Target, a prophage regulatory protein from Nitrosomonas (possibly one domain of it): MQEISFKKKPAVLEQTSFSHANLYLRIRKGKFPHPVKIGSSSVWIDSEVNTVCRAMAAGYTDDQLKELVAKLEADRKNVVQ

Starting antibody Fv, numbered sequentially along each chain: VH: QVQLVQSGAEVKKPGSSVKVSCKASGGSINNIAISWVRQAPGQGLEWMGWIIPILRLKNYAQKFQGRVIITADESSNTAYMELNSLKSEDTAVYYCAKSAIIAPPPGELEVETDFDIWGQGTMVTVSS VL: DIVLTQTPLSLPVSLGDQASISCRSSQSLLDDDGDTWLHWYLQKPGQSPKLLIYKVSNRASGVPDRFSGSGSGTDFTLKISRVEAEDLGVYFCSQGYDPDNITFGAGTKLELK

This is the structural model for those sequences.
């Protein structure tokens, strides 16, 4: 199993160049992965952020991004296999 | 319902190490967070750290950083806590305890920080 | 570190009394999502701790409704409306606001007069 790395919100905002509001709007619309909440902290899985950033750079449409994000989030439960 | 069963009591000399096991049953260790909490005789509770196997995440309280190693073995459904360079003040009952991981819609993961199931405890005595 | 201060440290009661235990946090335990990460445990003599209340006021499974939790921000209270013999032991509050350093109060011993 590959090791999972995490990013906090400032690093996500820096990598994506999103504003706080845009990040959370994209999450609500299914175009960016939800964070994992651990106690009061929200963190993002690094590989998921990188995958979505690469997809945006490759010109994915909104529908393509939503499909990708849904798969990434579904795969969180299958990482043990 | 998840249950946690720990290895038996240990007597150790100062400077040695101890490794306590915590076997989960009734559910996969990958679906929970496992903390280690100790209690010296007549004293309160002290969190040592946790492992969240599905996230490959470990975190240790600063007091134990460099001395504690927390691991999980998915194939045996068992978590371990190893404490190195033992001192007499490390004499305590060591508990493993679980927190739930929930997935509220629409795809969030949330790791709870309340310990809803505890192991029976493992007495570790460090004496000359 | 988030310090939790419990008062009293010892609470002598008669069976049937109402009991009230205080936990004060050195900082707010309320997060940006509206969750407050304060929990309560009971440890009976010779036993592991058991969860009573999570996130201030939610009773864990199997916990009788004579236990209630309340509070906000930094000040929290556990109440037992009518103490029974099985309620005797040490009560701990705990904060899980900081996932890097979960901490506990020093405990309150509920004991017979």
């Amino acid at each position: 199993m590959q090791e999972i790395s995490f990013k906090k919100k400032p690093a996500v905002l820096e990598q994506t160049s999103f504003s706080h509001a845009n990040l959370y709007l994209r999450i609500r619309k299914g175009k960016f992965p939800h964070p994992v909440k651990i106690g009061s902290s929200s963190v993002w899985i690094d590989s998921e952020v990188n995958t979505v950033c690469r997809a945006m750079a490759a010109g994915y449409t909104d529908d393509q991004l939503k499909e990708l994000v849904a798969k990434l989030e579904a795969d969180r439960k299958n990482v043990v296999q | 319902q998840v249950q946690l069963v720990q290895s038996g009591a240990e007597v150790k000399k100062p400077g040695s190490s101890v490794k306590v096991s915590c076997k989960a049953s009734g559910g996969s260790i990958n679906n929970i967070a496992i903390s280690w909490v100790r209690q010296a005789p007549g004293q309160g509770l002290e969190w040592m750290g946790w492992i969240i196997p599905i996230l490959r995440l470990k975190n240790y309280a600063q007091k134990f950083q460099g001395r504690v190693i927390i691991t999980a073995d998915e194939s045996s459904n068992t978590a371990y806590m190893e404490l190195n360079s033992l001192k007499s003040e490390d004499t305590a009952v060591y508990y493993c305890a679980k927190s739930a991981i929930i997935a509220p819609p629409p795809g969030e993961l949330e790791v709870e920080t309340d310990f809803d199931i505890w192991g029976q405890g493992t007495m570790v005595t460090v004496s000359s | 570190d988030i310090v939790l201060t419990q008062t009293p440290l010892s609470l002598p009661v008669s069976l049937g009394d109402q009991a009230s235990i205080s936990c004060r946090s050195s900082q707010s335990l309320l997060d940006d999502d509206g969750d407050t990460w304060l929990h309560w445990y009971l440890q009976k003599p010779g036993q592991s701790p058991k969860l009573l209340i999570y996130k201030v006021s939610n009773r864990a499974s199997g916990v009788p409704d004579r236990f209630s939790g309340s509070g906000s921000g930094t000040d929290f209270t556990l109440k037992i409306s009518r103490v029974e013999a099985e309620d005797l032991g040490v009560y701990f509050c705990s904060q899980g606001y900081d996932p890097d350093n979960i901490t506990f109060g020093a405990g309150t011993k509920l004991e017979l007069k």

The site centred on the target's Val36 to Ser41 stretch, flanked by His34, the N-terminus, and Arg76 with the tail beyond it. Heavy CDR-H3 paired backbones with the stretch, while light Asp31, Asp33 and Asp35 formed salt bridges with target Lys37. All structures and binding changes here were computed, not measured in the lab.

The first mutant changed heavy asparagine 30 to serine, leucine 55 to glycine and proline 106 to aspartate. Asn30 had touched target Val80, Leu55 Phe6 and Val36, and Pro106 His34. Our model estimated that binding fell sharply. No reliable pose emerged; stripping leucine from a hydrophobic patch was one plausible cause.

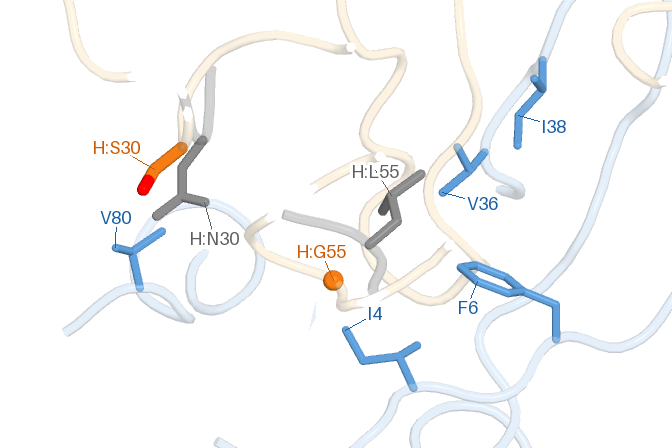
Heavy Leu55Gly and Asn30Ser overlaid on the earlier pose near target Phe6, Val36 and Val80, with old side chains gray, new ones orange and target residues blue. Only one of the repeated predictions is pictured each time, with dashes for its possible hydrogen bonds; a bond that most other predictions lack is treated as absent in the text.

Consider heavy isoleucine 54 to leucine, with light proline 99 to phenylalanine and isoleucine 102 to proline. Ile54 had met target Val79 and Pro99 Ile38, while Ile102 had no stable partner. Predicted affinity was lowered. The pose was uncertain, but moving prolines may have reshaped CDR-L3.

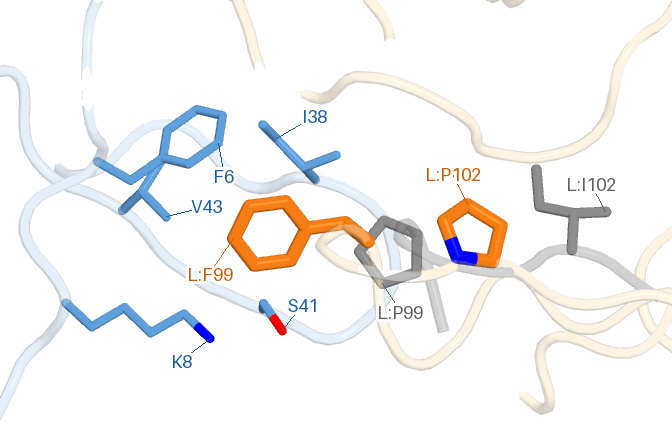
Light Pro99Phe and Ile102Pro near target Ile38 and Ser41.

Next came heavy valine 111 to glutamine and light aspartate 31 to tryptophan. Val111 had covered target Ile38 and hydrogen-bonded backbone to backbone with Lys37 and Gly39; Asp31 had engaged Lys37 and Ser40. This was likely a much poorer binder than the running best. It found no convincing pose, perhaps because it surrendered both a nonpolar contact and a salt bridge.

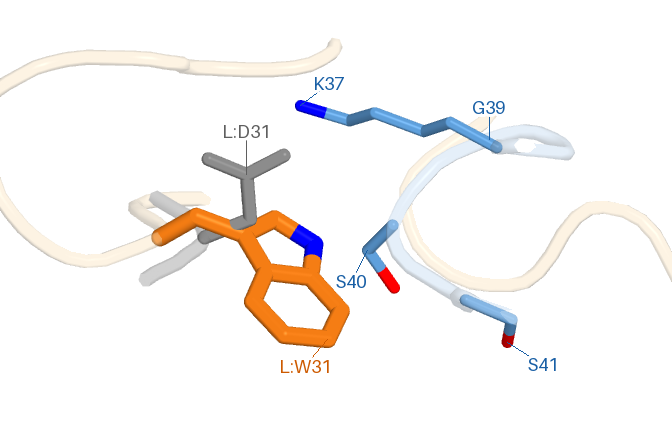
Light Asp31Trp overlaid on the earlier pose near target Lys37 and Ser40.

Heavy isoleucine 54 to methionine was paired with glutamate 108 to tyrosine, at positions touching target Val79 and His34 respectively. Against the running best, this raised predicted affinity, and both were kept. Met54 only brushed Ile4, Arg76, Val79 and Val80, Tyr108 stayed on His34, and heavy Leu109 left Arg76. These contacts did not explain the gain.

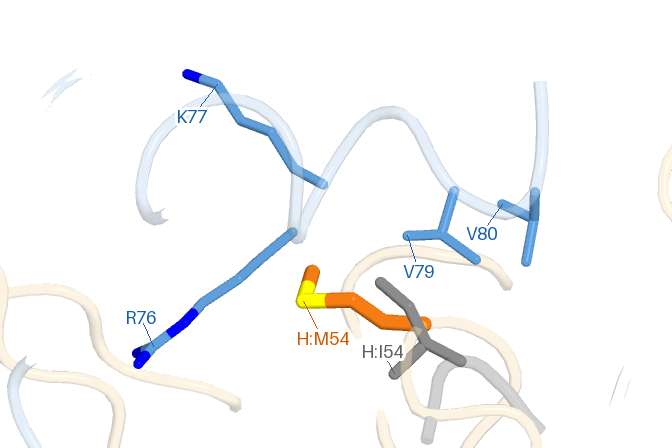
Heavy Ile54Met near target Arg76, Val79 and Val80.

Another mutant took heavy leucine 55 to glutamine and glutamate 110 to phenylalanine, altering residues that lay against target Val36 and Lys37 respectively. It was expected to lose much of its affinity. Its placement was unresolved, though a polar amide seemed ill suited to a nonpolar patch.

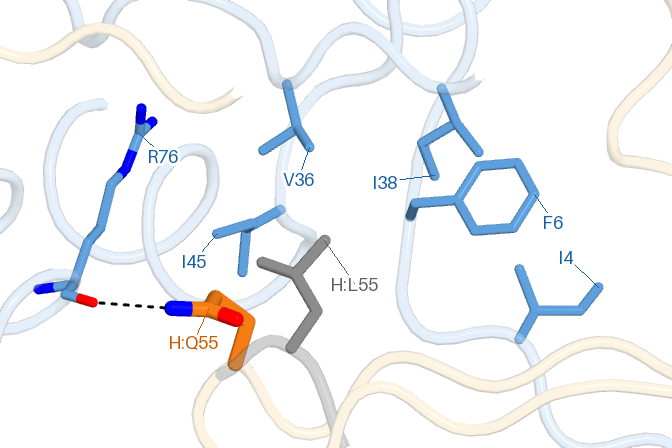
Heavy Leu55Gln near target Phe6, Val36 and Ile38.

Then came heavy arginine 56 to glutamate and valine 111 to alanine, with light tyrosine 97 to arginine. Arg56 had touched target Ile4 and bonded to the Gln2 and Val79 backbones, Val111 had covered Ile38, and Tyr97 had held Ser40. The model estimated greatly diminished binding, without a dependable pose. Glutamate could not donate arginine's hydrogen bonds, and alanine presumably covered Ile38 less well.

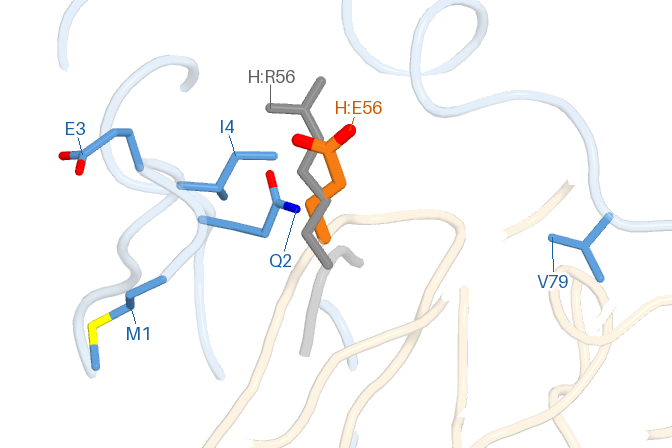
Heavy Arg56Glu near target Gln2, Ile4 and Val79.

Take heavy glutamate 110 to glutamine and light tyrosine 97 to serine, the neighbours of target Lys37 and Ser40 respectively. Predicted affinity was neither raised nor lowered, so the running best stood. Gln110 still lay against Lys37, Ser97 preserved the backbone bonds to Ser40 and added a side-chain one, and light Pro99 reached Ser41. Neither the charge nor the ring appeared essential.

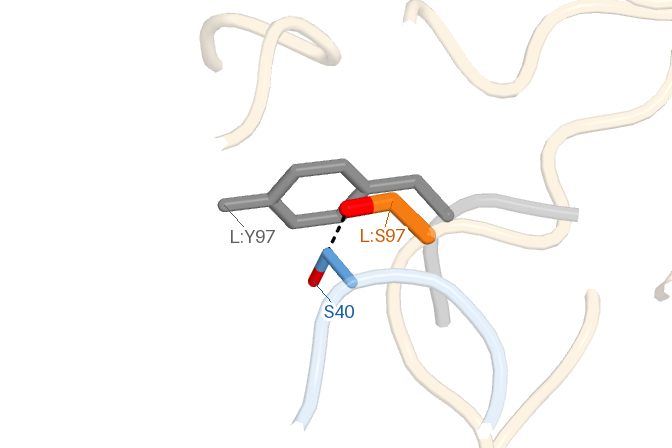
Light Tyr97Ser beside target Ser40.

Heavy proline 106 to glutamate and threonine 113 to leucine came with light aspartate 31 to proline. Pro106 had rested on target His34, Thr113 had grazed Gly39, and Asp31 had paired with Lys37. The mutant was likely a far poorer binder. No trustworthy pose resulted; losing Asp31's charge was again a suspect.

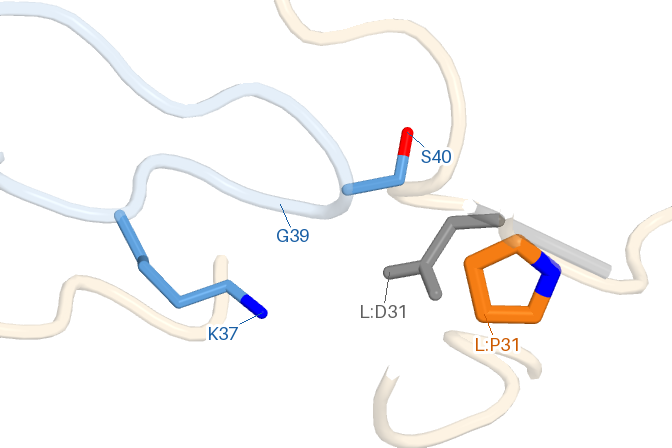
Light Asp31Pro near target Lys37 and Ser40.

Heavy valine 111 to tyrosine and light proline 99 to valine both altered residues touching target Ile38. Relative to the running best, they lowered predicted affinity steeply. The model could not place this mutant securely, but tyrosine may have been too bulky beside the paired backbones.

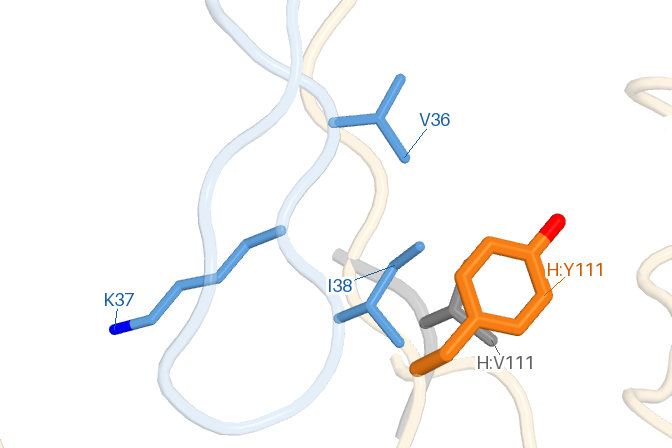
Heavy Val111Tyr near target Val36, Lys37 and Ile38.

Heavy arginine 56 to glutamate returned, with glycine 107 to aspartate and threonine 113 to valine. Arg56 had held target Gln2 and Val79, Gly107 had skimmed His34, Glu73 and Arg76, and Thr113 Gly39. A large loss of affinity was predicted, with no settled pose. Besides the charge reversal, replacing glycine may have strained CDR-H3.

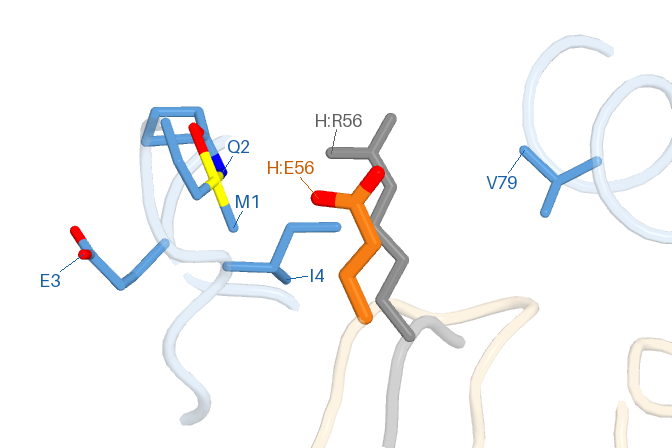
Heavy Arg56Glu near target Met1, Gln2 and Val79.

The following mutant changed heavy leucine 55 to tyrosine and glycine 107 to histidine. Leu55 had sat on target Val36, and Gly107 loosely by His34, Glu73 and Arg76. Our model estimated diminished binding. Tyr55 kept Val36 and reached Arg76, but His107 merely grazed His34, and heavy Arg56 lost its bond to Gln2. The added bulk may have displaced the loops.

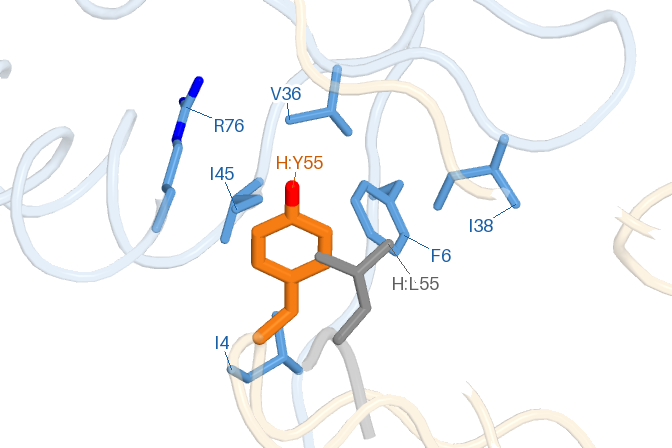
Heavy Leu55Tyr near target Val36 and Arg76.

Now consider heavy proline 53 to valine, glutamate 112 to glutamine and aspartate 114 to asparagine. Only Pro53 had touched the target, faintly, at Val80. Predicted affinity rose, and this became the running best. None of the new residues made lasting contact, so the effect was presumably indirect, through loop shape or reduced negative charge.

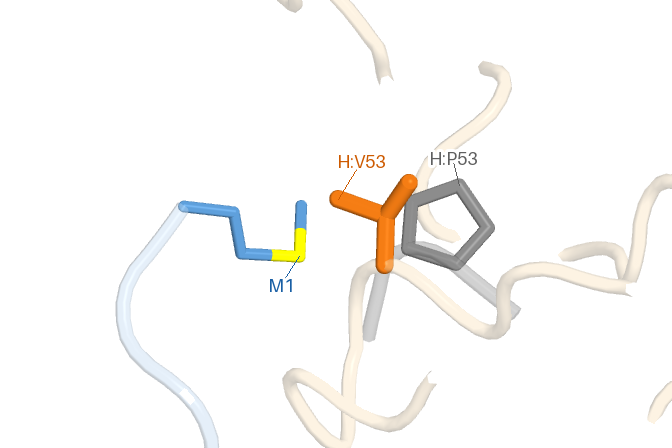
Heavy Pro53Val near target Met1.

Heavy alanine 103 to isoleucine and tyrosine 108 to methionine accompanied light aspartate 35 to tryptophan. Ala103 had been unengaged, Tyr108 on target His34, and Asp35 paired with Lys37. This was likely a poorer binder. Ile103 reached Lys77 and Met108 touched His34 and Lys37, but Trp35 scarcely met Lys37. The lost salt bridge may have outweighed the extra packing.

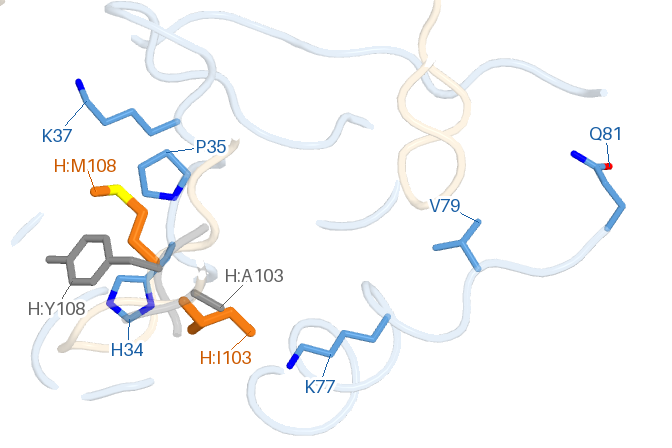
Heavy Tyr108Met and Ala103Ile near target His34, Lys37 and Lys77.

Heavy proline 105 to glycine came with tyrosine 108 to glutamate, a reversion. Pro105 had no regular partner, and Tyr108 lay on target His34. The pair raised computed affinity over the running best and was carried forward. Glu108 still touched His34 and Gly105 stayed clear, leaving no obvious explanation; a more flexible loop may have seated better.

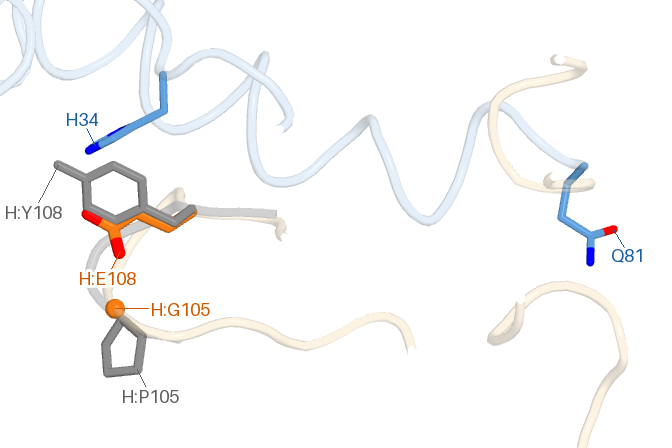
Heavy Tyr108Glu and Pro105Gly near target His34.

Heavy asparagine 30 to phenylalanine and alanine 103 to serine joined light aspartate 100 to serine, all at positions then without consistent target contact. The mutant was predicted to gain affinity and became the running best. Phe30 lay across target Lys77, Asn78 and Val79, Ser103 brushed Lys77, and Ser100 stayed clear. Heavy Leu55 met Ile38 as Ile52 left it, and Gly107's backbone bonded to Arg76. The ring's broad surface plausibly helped, though it was not tested alone.

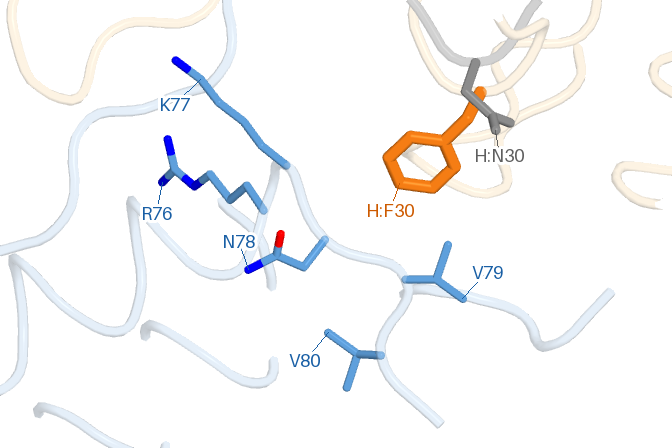
Heavy Asn30Phe near target Lys77, Asn78 and Val79.

Heavy valine 53 to isoleucine was combined with arginine 56 to glutamate and proline 106 to serine. Val53 had grazed target Met1 and Pro106 His34, while Arg56 had spanned Met1 to Ile4, bonding to Gln2's backbone. The model estimated weaker binding. Ile53 lost contact, Ser106 still grazed His34, and Glu56 held only Ile4, with a bond to its backbone. Heavy Asn31 and Met54 gained Val80, but Phe30 left Lys77 and Asn78. Reduced coverage of the N-terminus probably contributed.

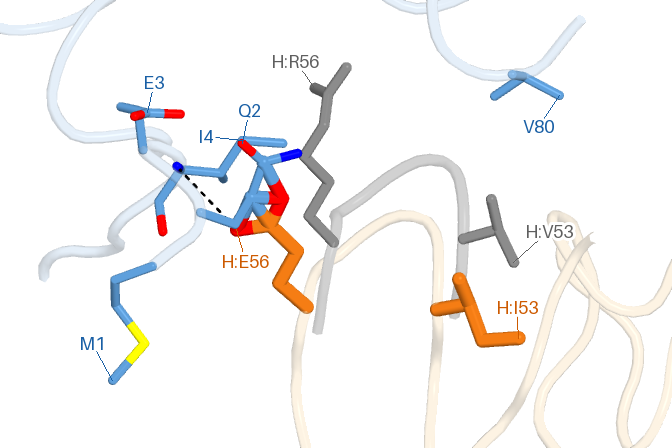
Heavy Arg56Glu and Val53Ile near target Met1, Gln2 and Ile4.

The overall best, predicted to bind far better than the start and with a confident interface, carried heavy Phe30, Val53, Met54, Ser103, Gly105, Gln112 and Asn114, plus light Ser100: VH: QVQLVQSGAEVKKPGSSVKVSCKASGGSIFNIAISWVRQAPGQGLEWMGWIIVMLRLKNYAQKFQGRVIITADESSNTAYMELNSLKSEDTAVYYCAKSAIISPGPGELEVQTNFDIWGQGTMVTVSS VL: DIVLTQTPLSLPVSLGDQASISCRSSQSLLDDDGDTWLHWYLQKPGQSPKLLIYKVSNRASGVPDRFSGSGSGTDFTLKISRVEAEDLGVYFCSQGYDPSNITFGAGTKLELK

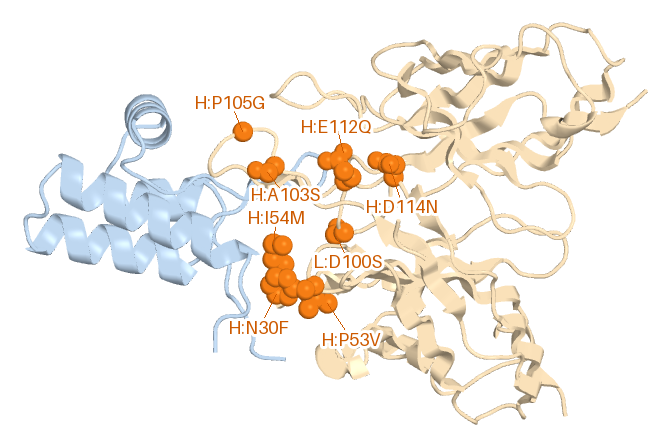
The final complex, with the target pale blue, the binder pale orange and side chains differing from the start as orange spheres.

The predictions favored heavy Leu109 and Val111 pairing backbones with the target's Lys37 to Gly39, and acidic light 31, 33 and 35 around Lys37. The hydrophobic Phe6, Val36 and Ile38 suited mid-sized aliphatic residues, heavy Leu55 and Val111, supported by heavy Trp50 and light Pro99. Heavy Arg56 suited the N-terminus, and an aromatic at heavy 30 suited Lys77 to Val79. Heavy 108 accepted glutamate or tyrosine, and light 97 tyrosine or serine.

The models disfavored removing light Asp31 or Asp35, reversing heavy Arg56's charge, and replacing heavy Leu55, Pro106, Gly107 or Val111. Since substitutions always came in groups, each of these preferences remained an inference.